Biochemist: Which surface of the target does the binder cover? Here are the starting sequences.

Target, the molybdopterin synthase catalytic subunit from a Rickettsiales bacterium: MKIYIQKKKIDFPEKLKEFSSLNKFSGSINLFLGKVRNKSKYGLVNFIEIENYKKMSLSQITNIALKAVKKWTLDDILVIHRYGKIAAGEDIVLILVASKHRKAGLDAIKFVINWLKIKATFWKKEITTNGEFWVEQSSDDLQIMRR

Binder, a 94-residue minibinder: DDEETLNLTEELIAKLDLLFDVAYIFKKKMMKKIIKKENANMKGIPKIIRKWFKIIDKGLKLAFKQTLEEFEESLEEIYEELEELVEELDEILQ

Modelled complex:
């Protein structure tokens, strides 16, 4: 299990290749890639700005990742979450889950995504054509992209 | 590069669950107020957010140090500090 809290861009192709290689005998790998949308209710989004406290974010994400590993008996998990100023179209978060069978992995990645979207201690500001706005997670952010 | 993984015991997980539930409740409450006031006083909001982080960090340090019973008692003080911070937020959003 590896958790990264970072400003720098995510090299997700390399991270996926490494993770798959470390989990050769897993029956399933599930991926979620969160990206900055270019539109919001406030207008066209140029950037988001994410405020965090690294020790808190690391503790919180490690806690939820350990729960997911235990509850679904996962083979492995990787979480990379960015903070700071992130341009529209860039990647924000990468979640990788390795499991023996697809159902456990699908359920586990949904659990982690929902936690990060709702309860994570990140404060998000949108920098739009109409100004800057602190924003809350909407109910639509609870939906998980499936396979 | 910067791989950071914490070793968490079951007792520490229980304390962190309590702390992060409180943190979530207050973040949600504060964000709802900010949005309701249409992001009034944008310059004051980052200061309030930094104070929220500082209060939760105090709770985090106690969670690593205290037993579960001691921490549950300390969490009441954290809750009170967060309530005071909500009052400060209300003042700057006027």
């Amino acid at each position: 299990m590896k958790i990264y809290i970072q400003k720098k861009k995510i090299d997700f192709p390399e991270k996926l290749k490494e993770f798959s290689s470390l989990n050769k005998f897993s029956g399933s790998i599930n991926l979620f890639l969160g990206k900055v949308r270019n539109k919001s209710k406030y207008g066209l989004v140029n950037f988001i700005e994410i405020e965090n406290y690294k020790k808190m974010s690391l503790s919180q994400i490690t806690n939820i990742a350990l729960k997911a590993v235990k509850k679904w008996t996962l083979d492995d998990i990787l979480v990379i979450h960015r903070y700071g100023k992130i341009a529209a179209g860039e990647d924000i978060v990468l979640i990788l889950v390795a499991s023996k069978h697809r159902k456990a992995g699908l359920d586990a990645i949904k659990f982690v995504i929902n936690w990060l979207k709702i309860k994570a201690t990140f404060w998000k500001k949108e920098i739009t054509t109409n100004g800057e706005f602190w924003v809350e997670q909407s109910s639509d952010d609870l939906q998980i992209m499936r396979r | 590069d910067d791989e950071e993984t914490l070793n968490l015991t079951e007792e520490l997980i229980a304390k962190l669950d309590l702390l992060f539930d409180v943190a979530y409740i207050f973040k949600k409450k504060m964000m709802k107020k900010i949005i309701k006031k249409e992001n009034a006083n944008m310059k004051g909001i980052p200061k309030i957010i930094r104070k929220w982080f500082k209060i939760i960090d105090k709770g985090l340090k106690l969670a690593f140090k205290q037993t579960l019973e001691e921490f549950e008692e300390s969490l009441e003080e954290i809750y009170e500090e967060l309530e005071e911070l909500v009052e400060e937020l209300d003042e700057i959003l006027q």

Structural biologist: The binder's two helices cover the target helix bearing Met56 and Asn63 and the neighboring strands bearing Trp123 and Trp134. Its N-terminal loop runs beside the target's first strand. Nothing is measured in a lab: structures and outcomes alike are computed.

Biochemist: Taking the best design so far as the reference, what do the binder edits Glu38Gln, Ile45Val, Pro46Met and Trp52Tyr do?

Structural biologist: They are computed to be favorable. Gln38, in the loop between the helices, takes over from binder Asn39 in touching target Phe133 and hydrogen bonding to the Trp134 backbone. In helix 2, Met46 reaches target Glu51 and Trp134, which proline scarcely did, while Val45 and Tyr52 keep their predecessors' partners. Fuller coverage of Trp134 may help, though no edit is isolated. This becomes the reference.

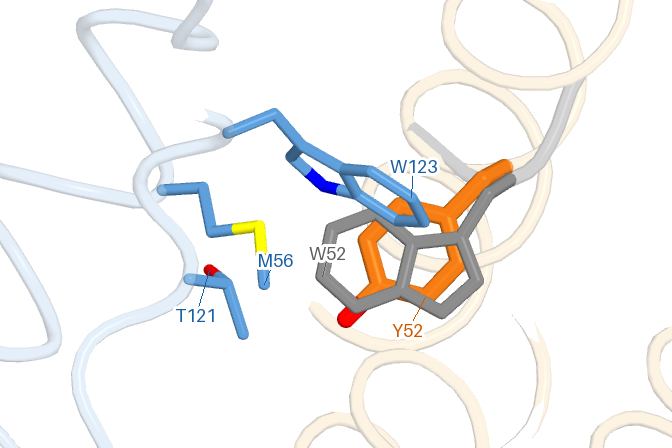
Trp52Tyr beside target Met56, Thr121 and Trp123, with the old side chain gray, the new one orange and target residues blue. Each close-up shows one of several predicted models, with close polar atoms joined by dashes; the text follows the consensus of the predictions, so the two can differ.

Biochemist: What about Asp17Thr, Ala23Tyr, Lys27Arg and Phe53Tyr?

Structural biologist: Predicted binding is much weaker. In helix 1, Thr17 gives up aspartate's hydrogen bond to target Asn63 and salt bridge to Lys67. The binder's new Tyr53 hydrogen bonds to the target backbone but leaves Met56. Tyr23 reaches Met56 and Arg27 pairs with target Glu136, apparently without compensating.

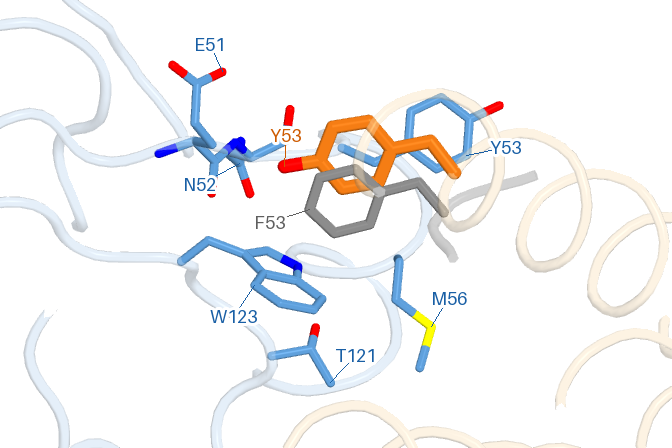
Phe53Tyr with target Glu51, Asn52, Tyr53, Met56 and Trp123.

Biochemist: And Phe20Ala, Asp21Glu, Lys27Phe and Phe53Ile?

Structural biologist: They are predicted to be severely damaging. The variant has no reliable pose, so its contacts are unknown. In the reference, binder Phe20 and Phe53 both rest against target Met56, and Lys27 hydrogen bonds to the target's Phe122 backbone. Removing all three plausibly costs too much.

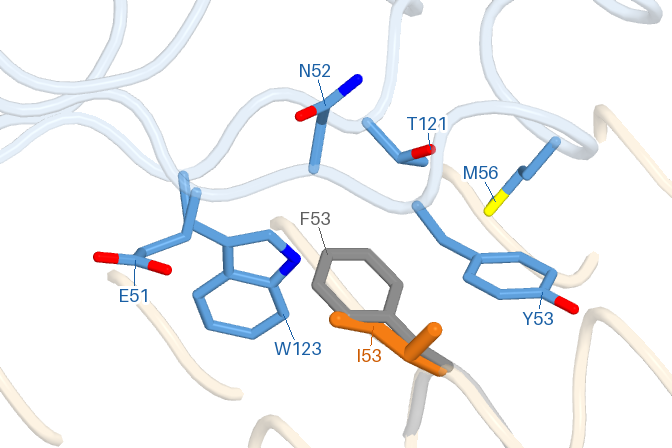
Phe53Ile, overlaid on the reference pose, near target Tyr53, Met56 and Trp123.

Biochemist: How do Glu3Trp, Val45Thr, Met46Ser and Asp57Arg fare?

Structural biologist: This is expected to be a far weaker binder. Polar Thr45 and Ser46 largely let go of target Trp134, whose ring suits nonpolar neighbors. Arg57 still touches target Tyr53 but lacks aspartate's hydrogen bond. Trp3, in the N-terminal loop, adds target Lys2 to its Tyr4 contact.

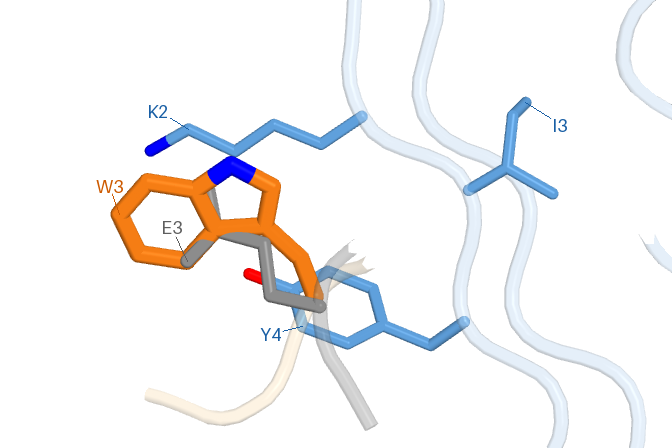
Glu3Trp beside target Lys2, Ile3 and Tyr4.

Biochemist: What happens with Asp1Tyr, Lys27Arg, Tyr52Trp and Asp57Ala?

Structural biologist: The set is computed to be strongly unfavorable. None of the four holds a steady contact, whereas the old residues at 27, 52 and 57 engaged target Trp123, Met56 and Tyr53. Binder Glu10 also loses its salt bridge to target Lys70. That suggests a shifted binder, with no single edit clearly responsible.

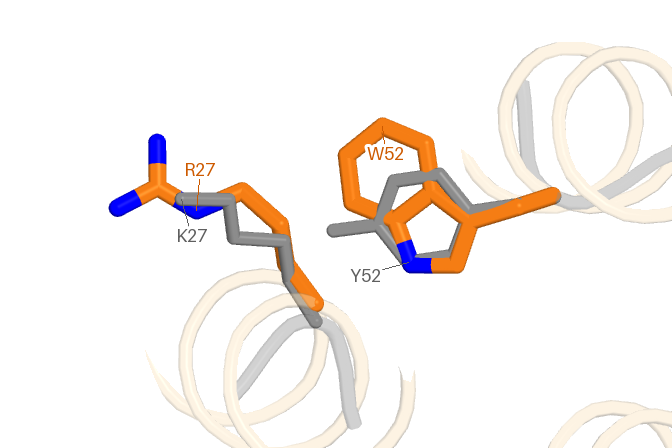
Lys27Arg and Tyr52Trp, with the old binder overlaid on the new pose and no target residue close enough to draw.

Biochemist: What of Leu16Arg, Tyr24Arg, Met31His and Val45Ala?

Structural biologist: The variant is predicted to bind more weakly. His31 gains a hydrogen bond to the target's Val135 backbone, but both it and Ala45 lose Trp134. Arg16 reaches target Asn63, while Arg24 leaves Ile118 and stays against Lys119, a like charge. Binder Leu6 and Leu8 also shed contacts, so lost nonpolar packing is a reasonable explanation.

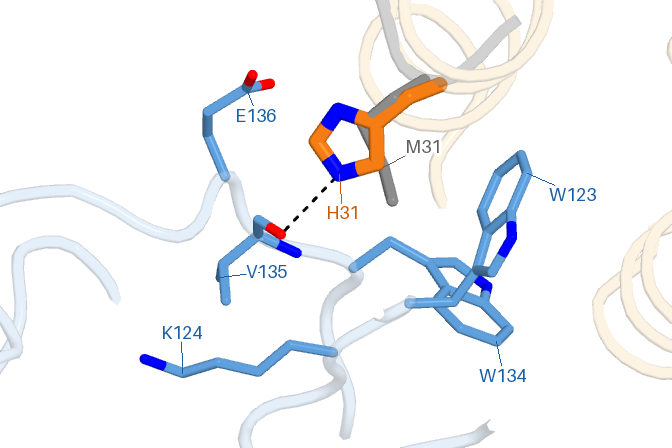
Met31His near target Trp123, Trp134, Val135 and Glu136.

Biochemist: And Thr9Asp, Leu12Glu, Tyr24Leu and Lys29Glu?

Structural biologist: These are predicted to be advantageous, and the variant becomes the reference. Leu24, in helix 1, trades target Ile118 for Thr121 and keeps Lys119. The other positions make no steady target contact before or after. Added negative charge might suit this lysine-rich surface, but the contacts don't explain the gain.

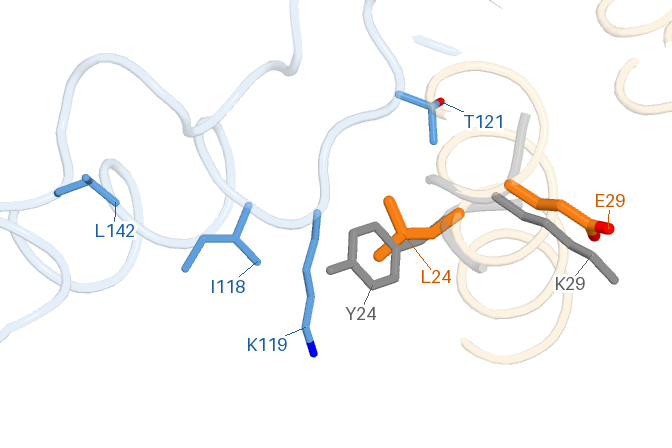
Tyr24Leu and Lys29Glu, with target Ile118, Lys119, Thr121 and Leu142.

Biochemist: How about Glu3Arg, Tyr52Arg, Phe53Trp and Phe64Leu?

Structural biologist: Predicted binding is far weaker. Arg52 hydrogen bonds to the target's Ala120 backbone but abandons Met56, and the bulkier Trp53 loses both Met56 and Trp123. Uncovering that hydrophobic patch probably matters. Arg3 adds contact with target Lys2, and Leu64 loses only a glancing touch on Ser59.

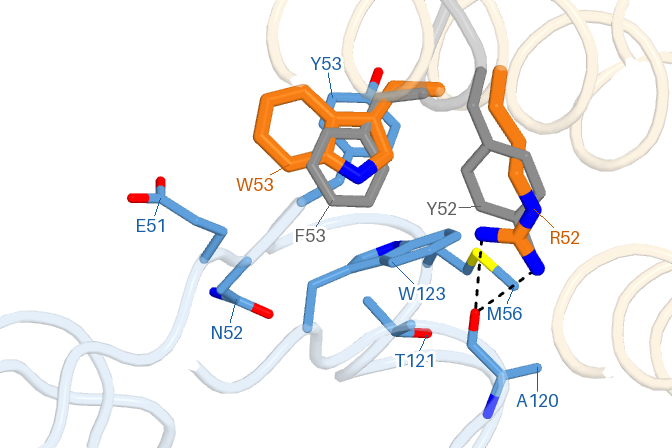
Phe53Trp and Tyr52Arg near target Tyr53, Met56, Ala120 and Trp123.

Biochemist: What do Glu3Phe, Ile35Lys, Met42Pro and Ile56Val do?

Structural biologist: They are predicted to be tolerated, with no real change, so the reference stays. Lys35 exchanges packing against target Trp134 and Val135 for a salt bridge with Glu136, though it nears the like-charged Lys41. These effects may cancel. Val56 still meets target Met56, Phe3 adds Lys2, and binder Met42 had little contact to lose.

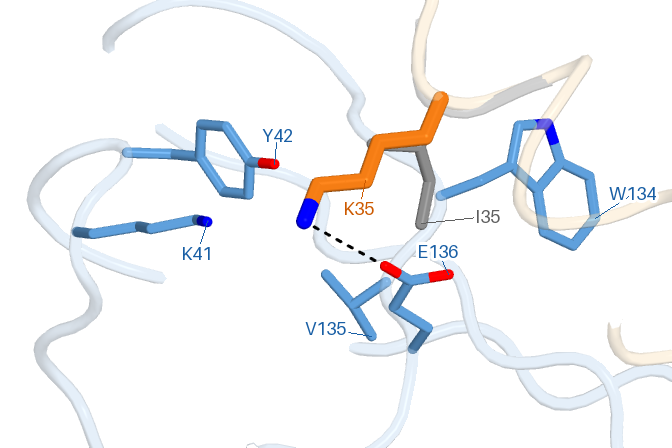
Ile35Lys with target Lys41, Trp134, Val135 and Glu136.

Biochemist: And Ile13Met, Ala23Met, Gln38Ile and Phe64Leu?

Structural biologist: Together they are computed to be unfavorable. Met13 settles more fully against target Asn63, Leu66 and Lys67, while positions 23 and 64 remain marginal. Ile38, however, loses glutamine's packing and its hydrogen bond to the target's Trp134 backbone. Binder Tyr52 and Leu60 also slip off target Met56. Either loss could contribute.

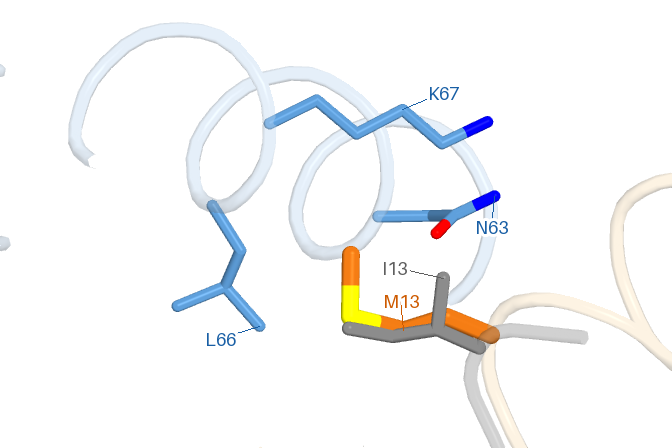
Ile13Met beside target Asn63, Leu66 and Lys67.

Biochemist: What about Glu3Asp, Met30Leu, Met42Pro and Tyr52Trp?

Structural biologist: Predicted binding is essentially unchanged, and the reference stands. Asp3 gains a salt bridge with target Lys2, Leu30 keeps Trp123, and Pro42 again makes no steady contact. Trp52 retains target Met56 and Trp123 and adds Thr121. Either ring seems to fit there, so Tyr52Trp alone is unlikely to explain the earlier drop.

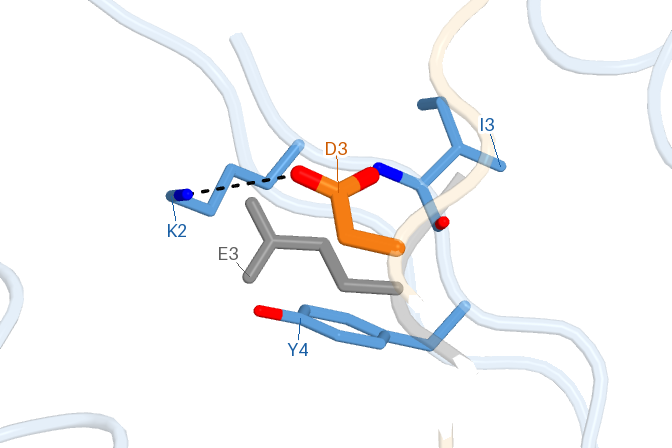
Glu3Asp with target Lys2, Ile3 and Tyr4.

Biochemist: How do Glu3Met, Leu16Ser, Phe20His and Gln38Met turn out?

Structural biologist: The result is expected to be a much weaker binder. His20 leaves target Met56 and Ser59 for Trp115 and Lys119. Ser16, where leucine only grazed the target, hydrogen bonds to Ser59 and Gln60, and Met3 adds Lys2. Met38 loses its contacts, although binder Asn39 takes them back. Binder Leu8 also comes off the target helix, so the new polar contacts seem a poor trade for packing.

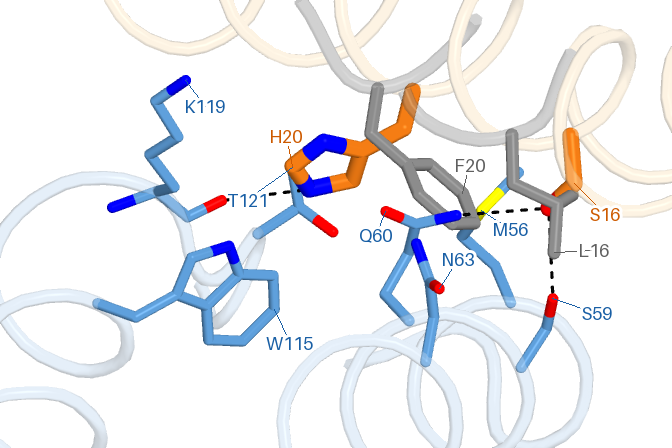
Phe20His and Leu16Ser near target Met56, Ser59, Gln60, Trp115 and Lys119.

Biochemist: And Glu3Asp, Leu8Ala, Leu16Trp and Gln38Phe?

Structural biologist: They are predicted to be highly damaging. Leu8, in the N-terminal loop, lay against target Thr62, Asn63 and Leu66, while the short alanine only brushes Leu66. Phe38 loses the hold on target Phe133 and Trp134. Trp16 gains packing on the target helix, apparently too little to compensate. Asp3 touches target Lys2 and Tyr4 and was tolerated before, making it an unlikely cause.

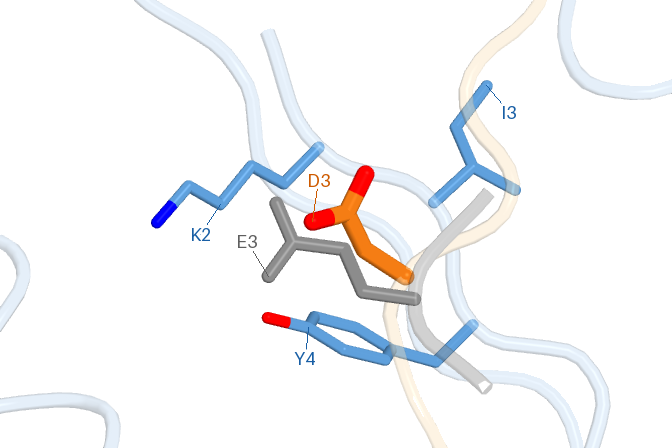
Glu3Asp next to target Lys2, Ile3 and Tyr4.

Biochemist: What comes of Glu3Ser, Ile49Ser, Asp57Met and Phe64Asp?

Structural biologist: Predicted binding is weaker. Ile49 spanned target Trp123 and Trp134, but the small, polar serine reaches only Trp123. Met57 adds packing against target Lys55 and Met56 yet loses the hydrogen bond to Tyr53. Those losses seem likelier causes than Ser3, which keeps target Tyr4, or Asp64, which replaces a peripheral residue.

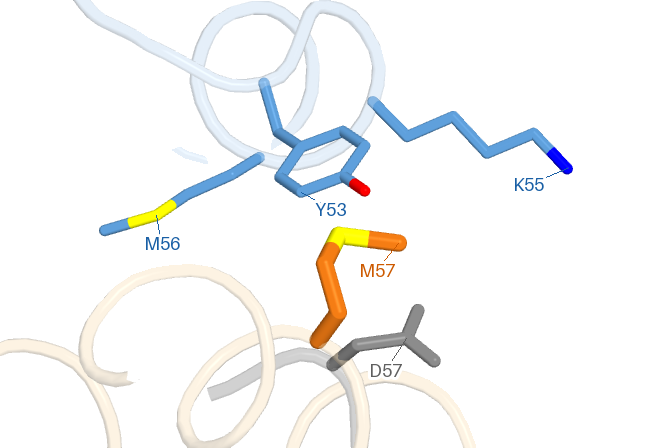
Asp57Met with target Tyr53, Lys55 and Met56.

Biochemist: And Asp2Tyr, Ile13Gly, Ile49Trp and Asp57Leu?

Structural biologist: This variant is predicted to bind far more weakly. Trp49 touches both target tryptophans, as isoleucine did, but binder Lys27 and Met30 lose Trp123, perhaps through crowding. Leu57 cannot hydrogen bond to target Tyr53, and Gly13, hardly touching the target, may loosen helix 1. Tyr2 gains packing against target Lys54.

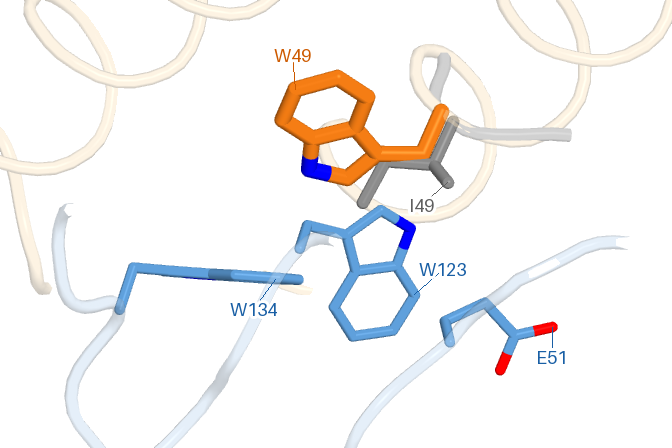
Ile49Trp near target Glu51, Trp123 and Trp134.

Biochemist: Which design is best overall?

Structural biologist: The one carrying Thr9Asp, Leu12Glu, Tyr24Leu, Lys29Glu, Glu38Gln, Ile45Val, Pro46Met and Trp52Tyr. Its modelled interface is confident, and it is predicted to bind far more tightly than the start.

Its sequence: DDEETLNLDEEEIAKLDLLFDVALIFKKEMMKKIIKKQNANMKGVMKIIRKYFKIIDKGLKLAFKQTLEEFEESLEEIYEELEELVEELDEILQ

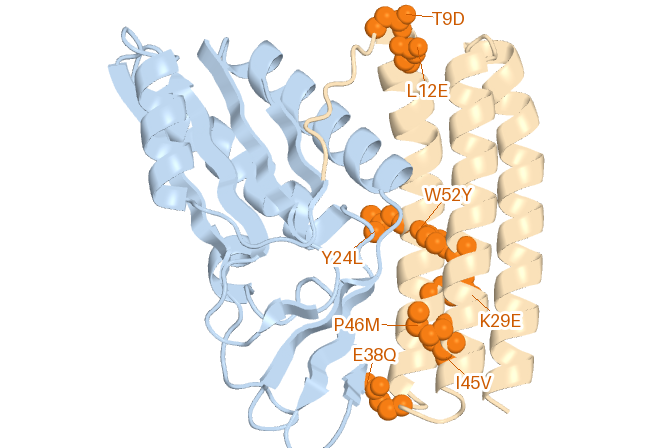
The final complex, with the target pale blue, the binder pale orange and side chains that differ from the start as orange spheres.

Biochemist: So what does this target want from a binder?

Structural biologist: Because the edits came in groups, each preference is an inference. The predictions favor nonpolar cover for target Met56, Trp123 and Trp134. Around Met56, that means binder Phe20, Phe53 and tyrosine or tryptophan at 52. Around the tryptophans, it means medium-sized side chains such as Met31, Val45, Met46 and Ile49. Binder Leu8 extends the packing along the target helix.

They also favor keeping particular polar partners: binder Asp17 with target Asn63 and Lys67, Asp57 with Tyr53, and Lys27 and Gln38 with the target backbone. Binder positions 3, 30, 35, 42 and 56 appear to allow some variety.

They disfavor shrinking the core side chains or making them strongly polar, adding bulk at 49 or 53, and putting hydrophobic residues at 38 or 57. Extra hydrogen bonds that come at the expense of packing are not predicted to pay off.